The binder covers a run of strands and adjoining loops on the target, a carboxypeptidase-like regulatory domain-containing protein from Bacteroidaceae. This surface offers exposed backbone for hydrogen bonding, bordered by asparagines, threonines and a few hydrophobic side chains. The binder is a nanobody, and residues are numbered sequentially along each chain, with no antibody numbering scheme. All structures and outcomes described here come from computed predictions, and none has been measured.

Target sequence: MVVAANESSSPHADAIESILQQKTINGKVLDATGEPIIGANVLVKGTTNGTITDIDGKFTLNVPTECVLQISYIGFNTQEIKVTS

Starting nanobody: QVQLQESGGGLVQAGGSLRLSCAASGRSLSGFVVGWFRQAPGKEREFVAAIVWSGGNTYDADSVKGRFAISRDNAKNTVYLQMNSLKPEDTAVYYCAAVEYGKQFNDAEQYDYWGQGTQVTVSS

Backbone model:
Amino acid sequence: MVVAANESSSPHADAIESILQQKTINGKVLDATGEPIIGANVLVKGTTNGTITDIDGKFTLNVPTECVLQISYIGFNTQEIKVTS
Amino acid sequence: QVQLQESGGGLVQAGGSLRLSCAASGRSLSGFVVGWFRQAPGKEREFVAAIVWSGGNTYDADSVKGRFAISRDNAKNTVYLQMNSLKPEDTAVYYCAAVEYGKQFNDAEQYDYWGQGTQVTVSS
């Protein structure tokens, strides 16, 4: 299971969001052959802030700037990805 | 199109239990997350619990963890919220909602389909 993620932030609220330590991340979950994994669970560890990957394997979450994402899907080992500022 | 209808609300004494039902019609809930939210007077809607229909994964807000349980009956196309050890603070209108994959499931503003709500009143 391969996870590719990058962050994006609102240009209109950069200074405020930096103070609040929140950001929007976008990512994609792929299998070993590069095909999207639909229905994978993406969760901020220890919270109920999460999403399920769509038909293209994509997800979008608004997360704390420092957190751990847990990505899981049946038949794959759960991956943890550290998100840093 | 997904149509959602809640039932099972009512008046109950503190410490009591209720089970809410959310019956879906129009189409299968495959590919959806179904959530329960609640709204007390003067407050914003608060996330209570969610279930991923196809996988059955569940998520509970800290305020209800250990007391509420979300579940589903695939054959009846229905989601349940079992509410135990009820407190006066649980008094609210409870809403069932559904959202397709790709959305943040604890964020009420991202849900596309909503029921009409059912009142739960917990008396002391």

In the starting model, CDR3 lies along a target strand, with the backbone of binder G102, K103 and F105 hydrogen bonding to target I52, T51 and G50, respectively. Binder Y101, Q104 and N106 add contacts around this stretch. From CDR2, V52 rests against target I52 and Y59 reaches target N41 and L43, while framework residue F47 meets target T48. Each variant is built on and compared with the baseline, meaning the best design so far.

## Variant 1: Y101P and K103Y

Together, the CDR3 changes Y101P and K103Y are predicted to be very harmful. In the baseline, Y101 lies against target G39 and I52, and the K103 backbone bonds to target T51. The variant has no reliable placement on the target. Proline removes the aromatic ring and restricts the backbone, which could distort the loop, but its effect cannot be separated from that of K103Y.

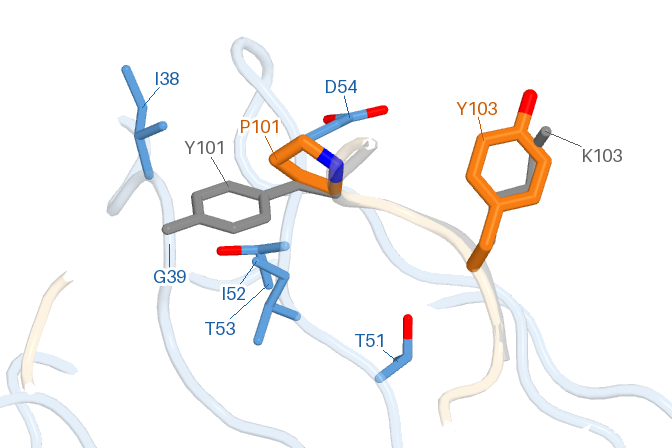
Y101P and K103Y near target G39, T51 and I52, with old side chains in gray, new ones in orange and target residues in blue. In every panel, a dashed line is a polar contact in that particular model; the description keeps to bonds found in a majority of the models.

## Variant 2: Y101L and N106D

Pairing Y101L with N106D in CDR3 is predicted to be strongly harmful. Leucine replaces the ring that covers target G39 and I52, while aspartate adds charge where N106 bonds to the target T48 backbone and touches T48 and N49. No dependable complex emerges, and this pair alone does not show which change is responsible.

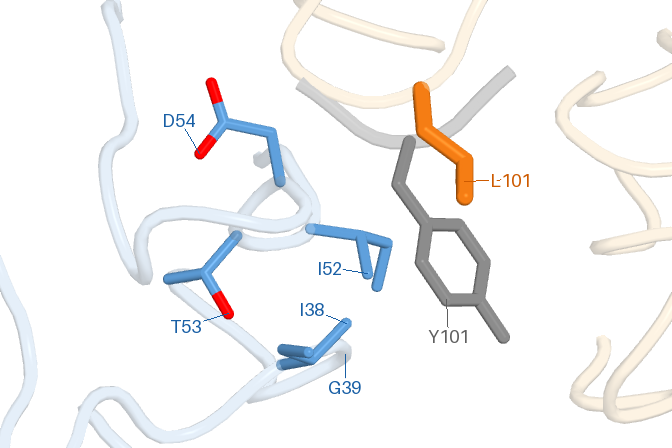
Y101L beside target I38, G39 and I52.

## Variant 3: G102W and Q104T

G102W with Q104T, both in CDR3, is predicted to be very harmful. Binder G102 pairs backbone to backbone with target I52, and Q104 bonds to target N49 and the N62 backbone while touching L61. With the variant's position uncertain, crowding by tryptophan and the shorter reach of threonine are both plausible causes.

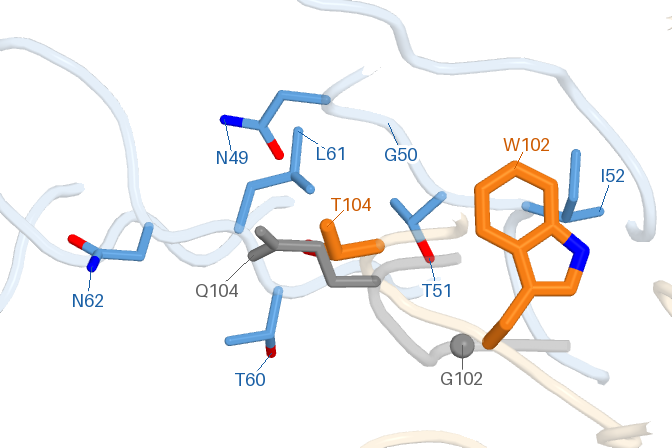
G102W and Q104T, overlaid on the baseline pose, with target N49, I52, L61 and N62.

## Variant 4: G55R

The single CDR2 change G55R is predicted to be helpful. Glycine makes no consistent target contact here, whereas arginine lies against target Y73 and hydrogen bonds to it. A long side chain with a polar tip appears to extend the interface to a loop that glycine cannot reach. G55R enters the baseline.

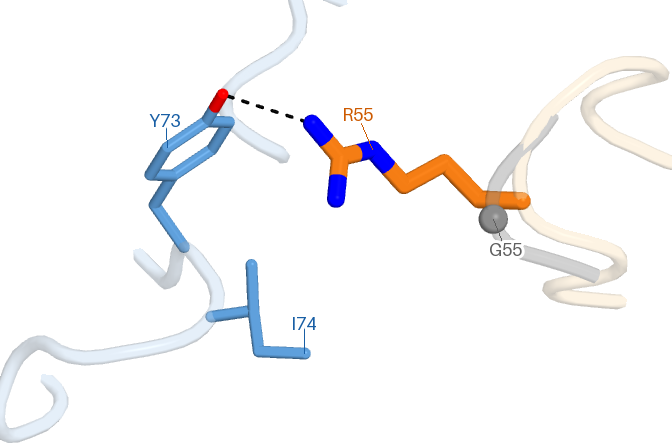
G55R beside target Y73 and I74.

## Variant 5: G102S and K103N

In CDR3, G102S and K103N are jointly predicted to be severely harmful. The original residues hold target I52 and T51 through their backbone, and the variant finds no convincing bound arrangement. Backbone bonds can still depend on residue identity: glycine permits conformations and close approaches that even serine may not. K103N could also contribute.

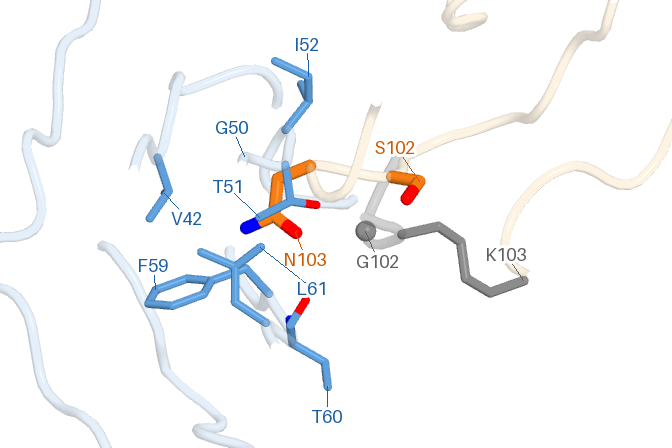
G102S and K103N, superimposed on the baseline pose, near target T51, I52 and T60.

## Variant 6: F105L

On its own, F105L in CDR3 is predicted to be very harmful. Binder F105 shares a backbone hydrogen bond with target G50 and lies across G50, T51 and I52. Leucine could in principle make the same bond, yet the variant cannot be placed reliably. This suggests that the broad, flat ring matters, and that hydrophobic character alone is insufficient.

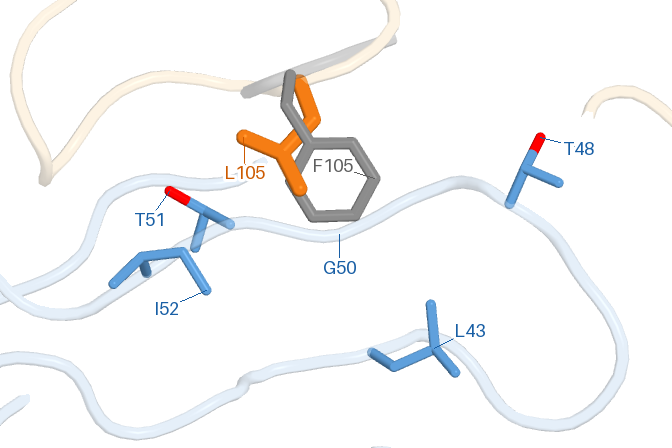
F105L with target L43, G50, T51 and I52.

## Variant 7: G102L and F105W

The CDR3 combination of G102L and F105W is predicted to be strongly harmful. Both positions pair with the target backbone in the baseline, at I52 and G50 respectively, and both gain bulk. That may hold the loop away from the strand, although there is no trustworthy model of the complex to confirm it.

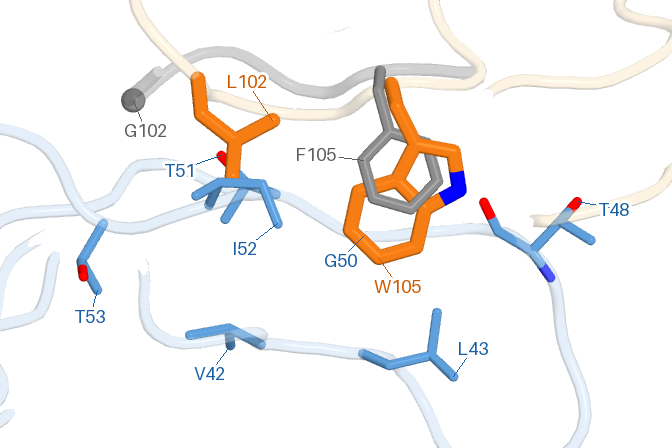
G102L and F105W, laid onto the baseline pose, along target G50, T51 and I52.

## Variant 8: R55G and K103T

R55G in CDR2 together with K103T in CDR3 is predicted to be very harmful. The reversion removes the side chain that meets target Y73, threonine alters the residue whose backbone bonds to target T51, and no clear docking remains. Since this variant is simply the starting design plus K103T, threonine is the likely cause of the lost docking. Its branching close to the backbone may disturb the loop.

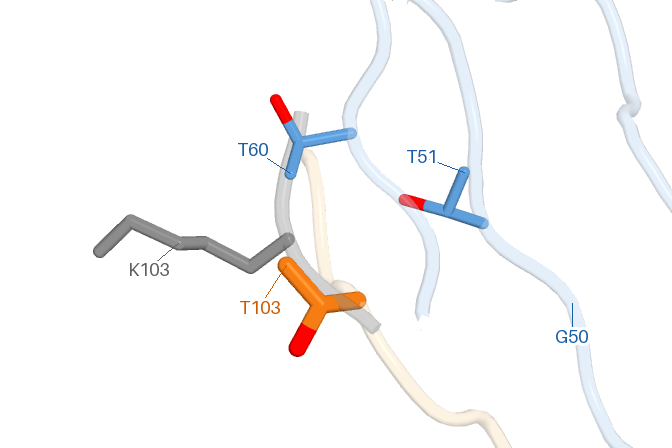
K103T near target G50, T51 and T60.

## Variant 9: V52F and N106L

Combining V52F in CDR2 with N106L in CDR3 is predicted to be severely harmful. Binder V52 already touches target I52, so phenylalanine may be too large, while leucine lacks the polar group that suits N106 to target T48 and N49. The modelled complex is too uncertain to distinguish these explanations.

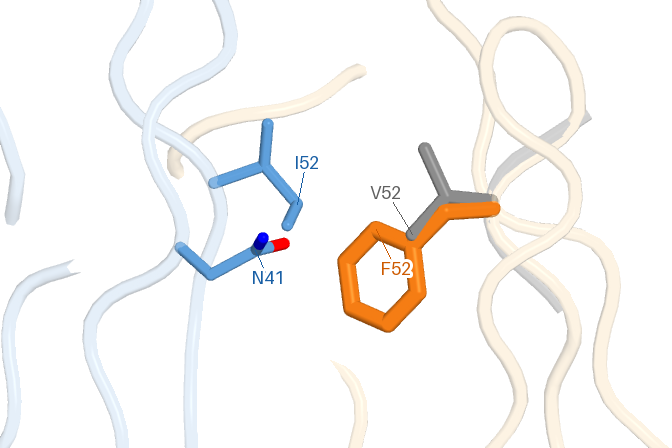
V52F, overlaid on the baseline pose, beside target N41 and I52.

## Variant 10: R55Y and G102I

The variant carrying R55Y in CDR2 and G102I in CDR3 is predicted to be very harmful. It replaces the arginine that bonds to target Y73 and puts a branched side chain where glycine pairs with target I52. No reliable contacts can be assigned. Crowding at binder position 102 would fit the earlier glycine replacements, but R55Y is not tested separately.

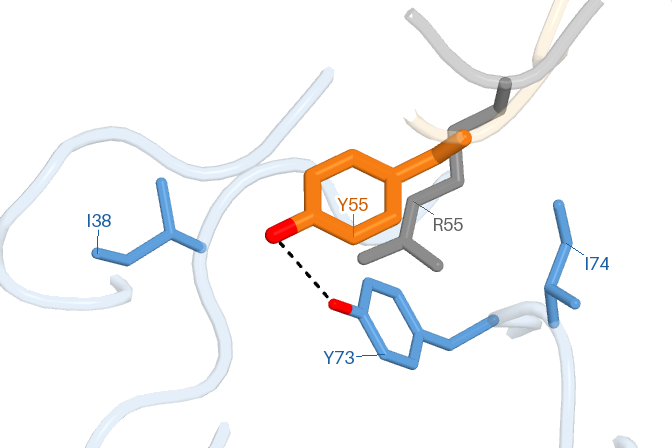
R55Y with target I38, Y73 and I74.

## Variant 11: Y59S and G102S

Y59S in CDR2 plus G102S in CDR3 is predicted to be strongly harmful. Binder Y59 bonds to target N41 and leans on L43, a span that serine probably cannot cover. G102S may also upset the backbone pairing with target I52. The variant has no well-defined position, and either change could account for that.

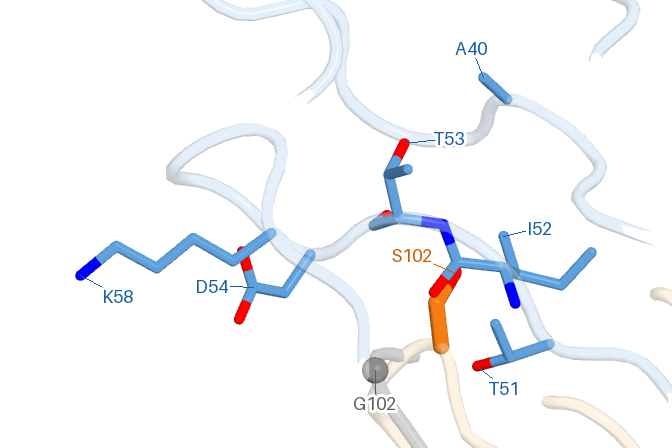
G102S, superimposed on the baseline pose, near target T51, I52 and T53.

## Variant 12: S28T

S28T in CDR1 is predicted to be harmless, leaving the design about level with the baseline. Neither serine nor threonine keeps in contact with the target. Elsewhere, binder R55 gains a hydrogen bond to the target G39 backbone, without a clear overall benefit. The change is not carried forward.

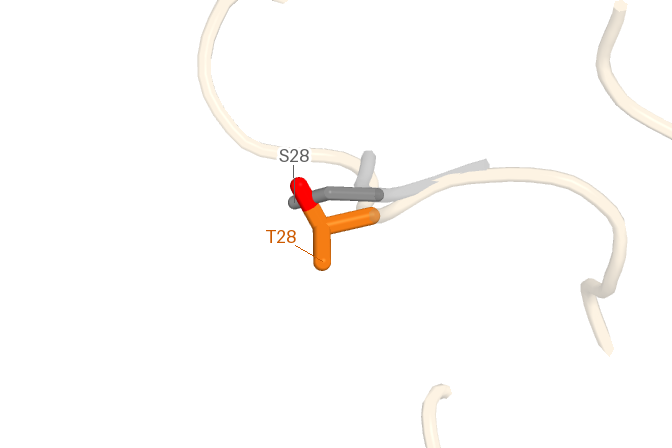
S28T, with no target residue close enough to be drawn.

## Variant 13: F105L and N106L

The neighboring CDR3 changes F105L and N106L are predicted to be very harmful. They remove the ring lying over target G50 to I52 and the amide that bonds to the target T48 backbone, leaving no credible placement. F105L is already damaging alone, so little can be learned about N106L.

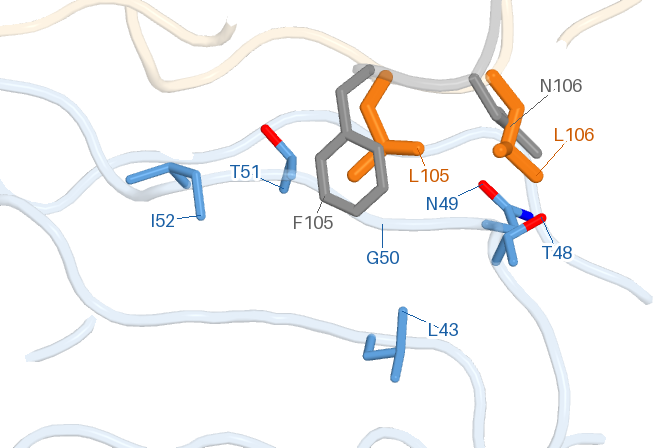
F105L and N106L, laid onto the baseline pose, along target T48 to I52.

## Variant 14: G31S and N106D

G31S in CDR1 combined with N106D in CDR3 is predicted to be helpful. Binder position 31 has no lasting target contact before or after. Where N106 bonds to the target T48 backbone, D106 bonds to T48 and to the N49 backbone, still resting against T48. A carboxylate is well suited to accepting bonds from hydroxyl and backbone NH groups. Binder R55 also gains a bond to the target G39 backbone.

The contacts point toward N106D, but neither change is isolated, and both enter the baseline. That aspartate is acceptable here suggests Y101L is the main liability in variant 2.

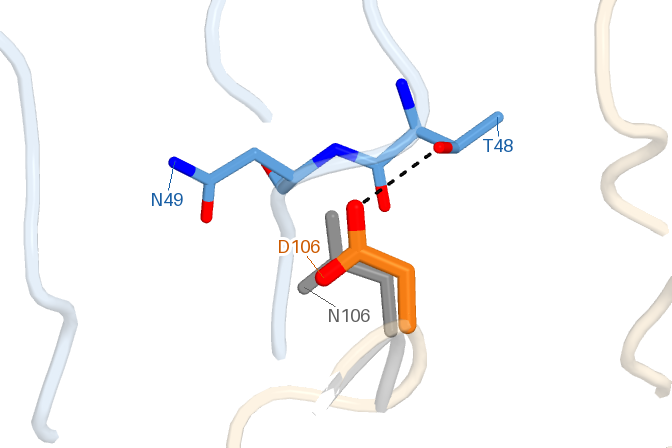
N106D beside target T48 and N49.

## Variant 15: F105Y

Adding a hydroxyl in CDR3 through F105Y is predicted to be strongly harmful. Tyrosine keeps the backbone bond to target G50 and the contact with G50 and T51, and it also touches I52 and bonds to N41. Binder V33 now meets target I52 as well. However, binder Y59 loses its bond to target N41, merely touching it, and loses contact with L43. Binder Q104 gives up its bond to the target N62 backbone.

The hydroxyl appears to compete with Y59 for target N41, so a new hydrogen bond may cost more than it brings.

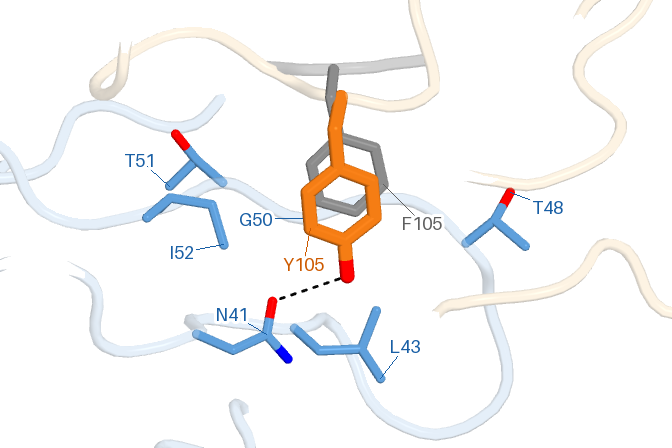
F105Y among target N41, L43, G50, T51 and I52.

## Variant 16: S30N

The CDR1 change S30N is predicted to be harmless, with no appreciable gain or loss. Neither residue engages the target consistently, which probably explains why exchanging these small polar side chains matters so little. The baseline keeps S30.

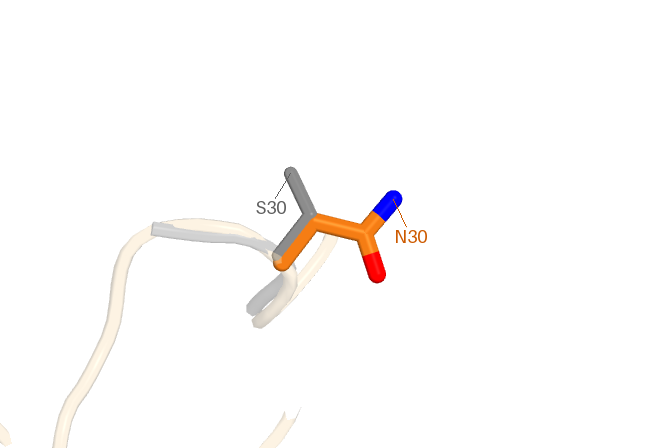
S30N, with no target residue near enough to show.

## Variant 17: V34I and R55Q

V34I in CDR1 and R55Q in CDR2 are together predicted to be helpful. Binder R55 bonds to the target G39 backbone and rests on Y73. Glutamine keeps the G39 bond and trades the Y73 contact for a bond to target N41. Its shorter amide, able to donate and accept, may fit this polar patch better. Binder position 34 has no regular target contact with either side chain, though isoleucine could act through the nanobody's internal packing. The credit cannot be divided, and both changes are kept.

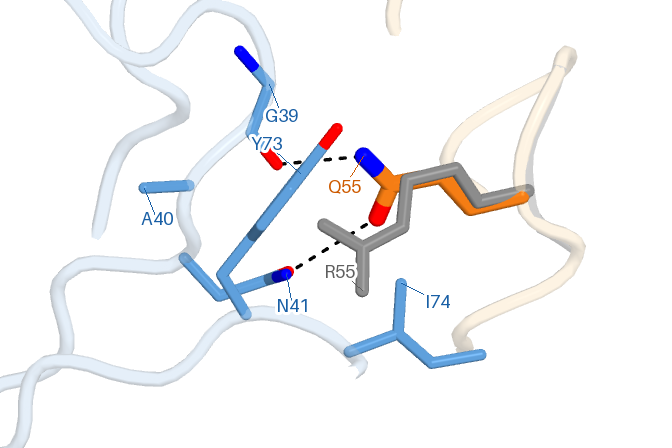
R55Q with target G39, N41 and Y73.

## Variant 18: N57S and G102S

Making N57S in CDR2 alongside G102S in CDR3 is predicted to be very harmful. In the current baseline, N57 bonds to target N41, which serine may be too short to reach, and G102 still pairs with target I52. The variant cannot be positioned with confidence. Every variant containing G102S fares this way, so the cost of N57S itself is unclear.

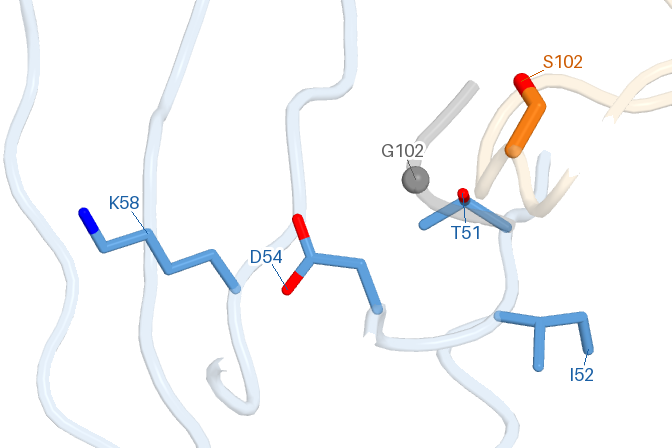
G102S, overlaid on the baseline pose, near target T51, I52 and D54.

## Variant 19: N57S and F105E

N57S in CDR2 with F105E in CDR3 is predicted to be severely harmful. Besides shortening a partner of target N41, it substitutes a charged group for the ring covering target G50 and T51, and no dependable complex results. Burying a carboxylate there is probably costly, in line with the other replacements of F105, though N57S may add to the damage.

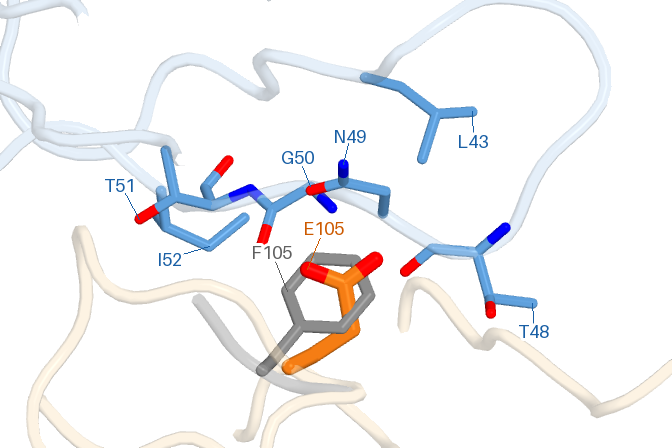
F105E, superimposed on the baseline pose, with target L43, G50, T51 and I52.

## The resulting design

The best design is variant 17, which carries G31S, V34I, G55Q and N106D relative to the start, with position 55 reached by way of arginine. It is predicted to be far better than the starting nanobody, and its interface is modelled with confidence.

Final sequence: QVQLQESGGGLVQAGGSLRLSCAASGRSLSSFVIGWFRQAPGKEREFVAAIVWSQGNTYDADSVKGRFAISRDNAKNTVYLQMNSLKPEDTAVYYCAAVEYGKQFDDAEQYDYWGQGTQVTVSS

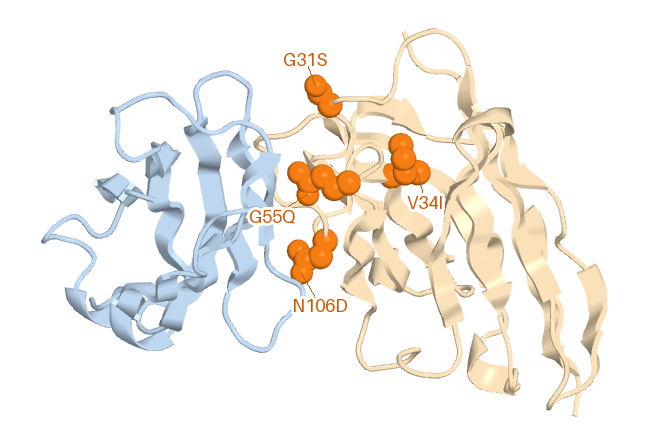
The whole final complex, with the target in pale blue, the binder in pale orange and side chains that differ from the start as orange spheres.

## What this target wants from a binder

The predictions favor a CDR3 whose backbone runs closely along target G50 to I52, with binder residues 101 to 105 preserved. The clearest requirement is phenylalanine at 105, where leucine and tyrosine are each very harmful alone. Glycine appears necessary at 102, although every replacement comes with another change. The favored loop also keeps an aromatic Y101 over target I38, G39 and I52 to D54, an unbranched K103, and a Q104 long enough to reach target N49 and N62. The evidence for these preferences likewise comes from paired changes.

Around that core, the predictions favor polar side chains matched to nearby hydrogen bonding groups. Binder Q55, N57 and Y59 converge on target N41, with Q55 also reaching the G39 backbone, and binder D106 engages target T48 and N49. Binder V52 and F47 supply hydrophobic contact with target I52 and T48, respectively. Binder S31 and I34 accompany improvements without a demonstrated role of their own, while the conservative changes at 28 and 30 make little difference.

On these predictions, the things to avoid are a side chain at binder position 102, loss of the rings at 101 and 105, branching near the backbone at 103, and new polar groups that displace an existing partner of target N41.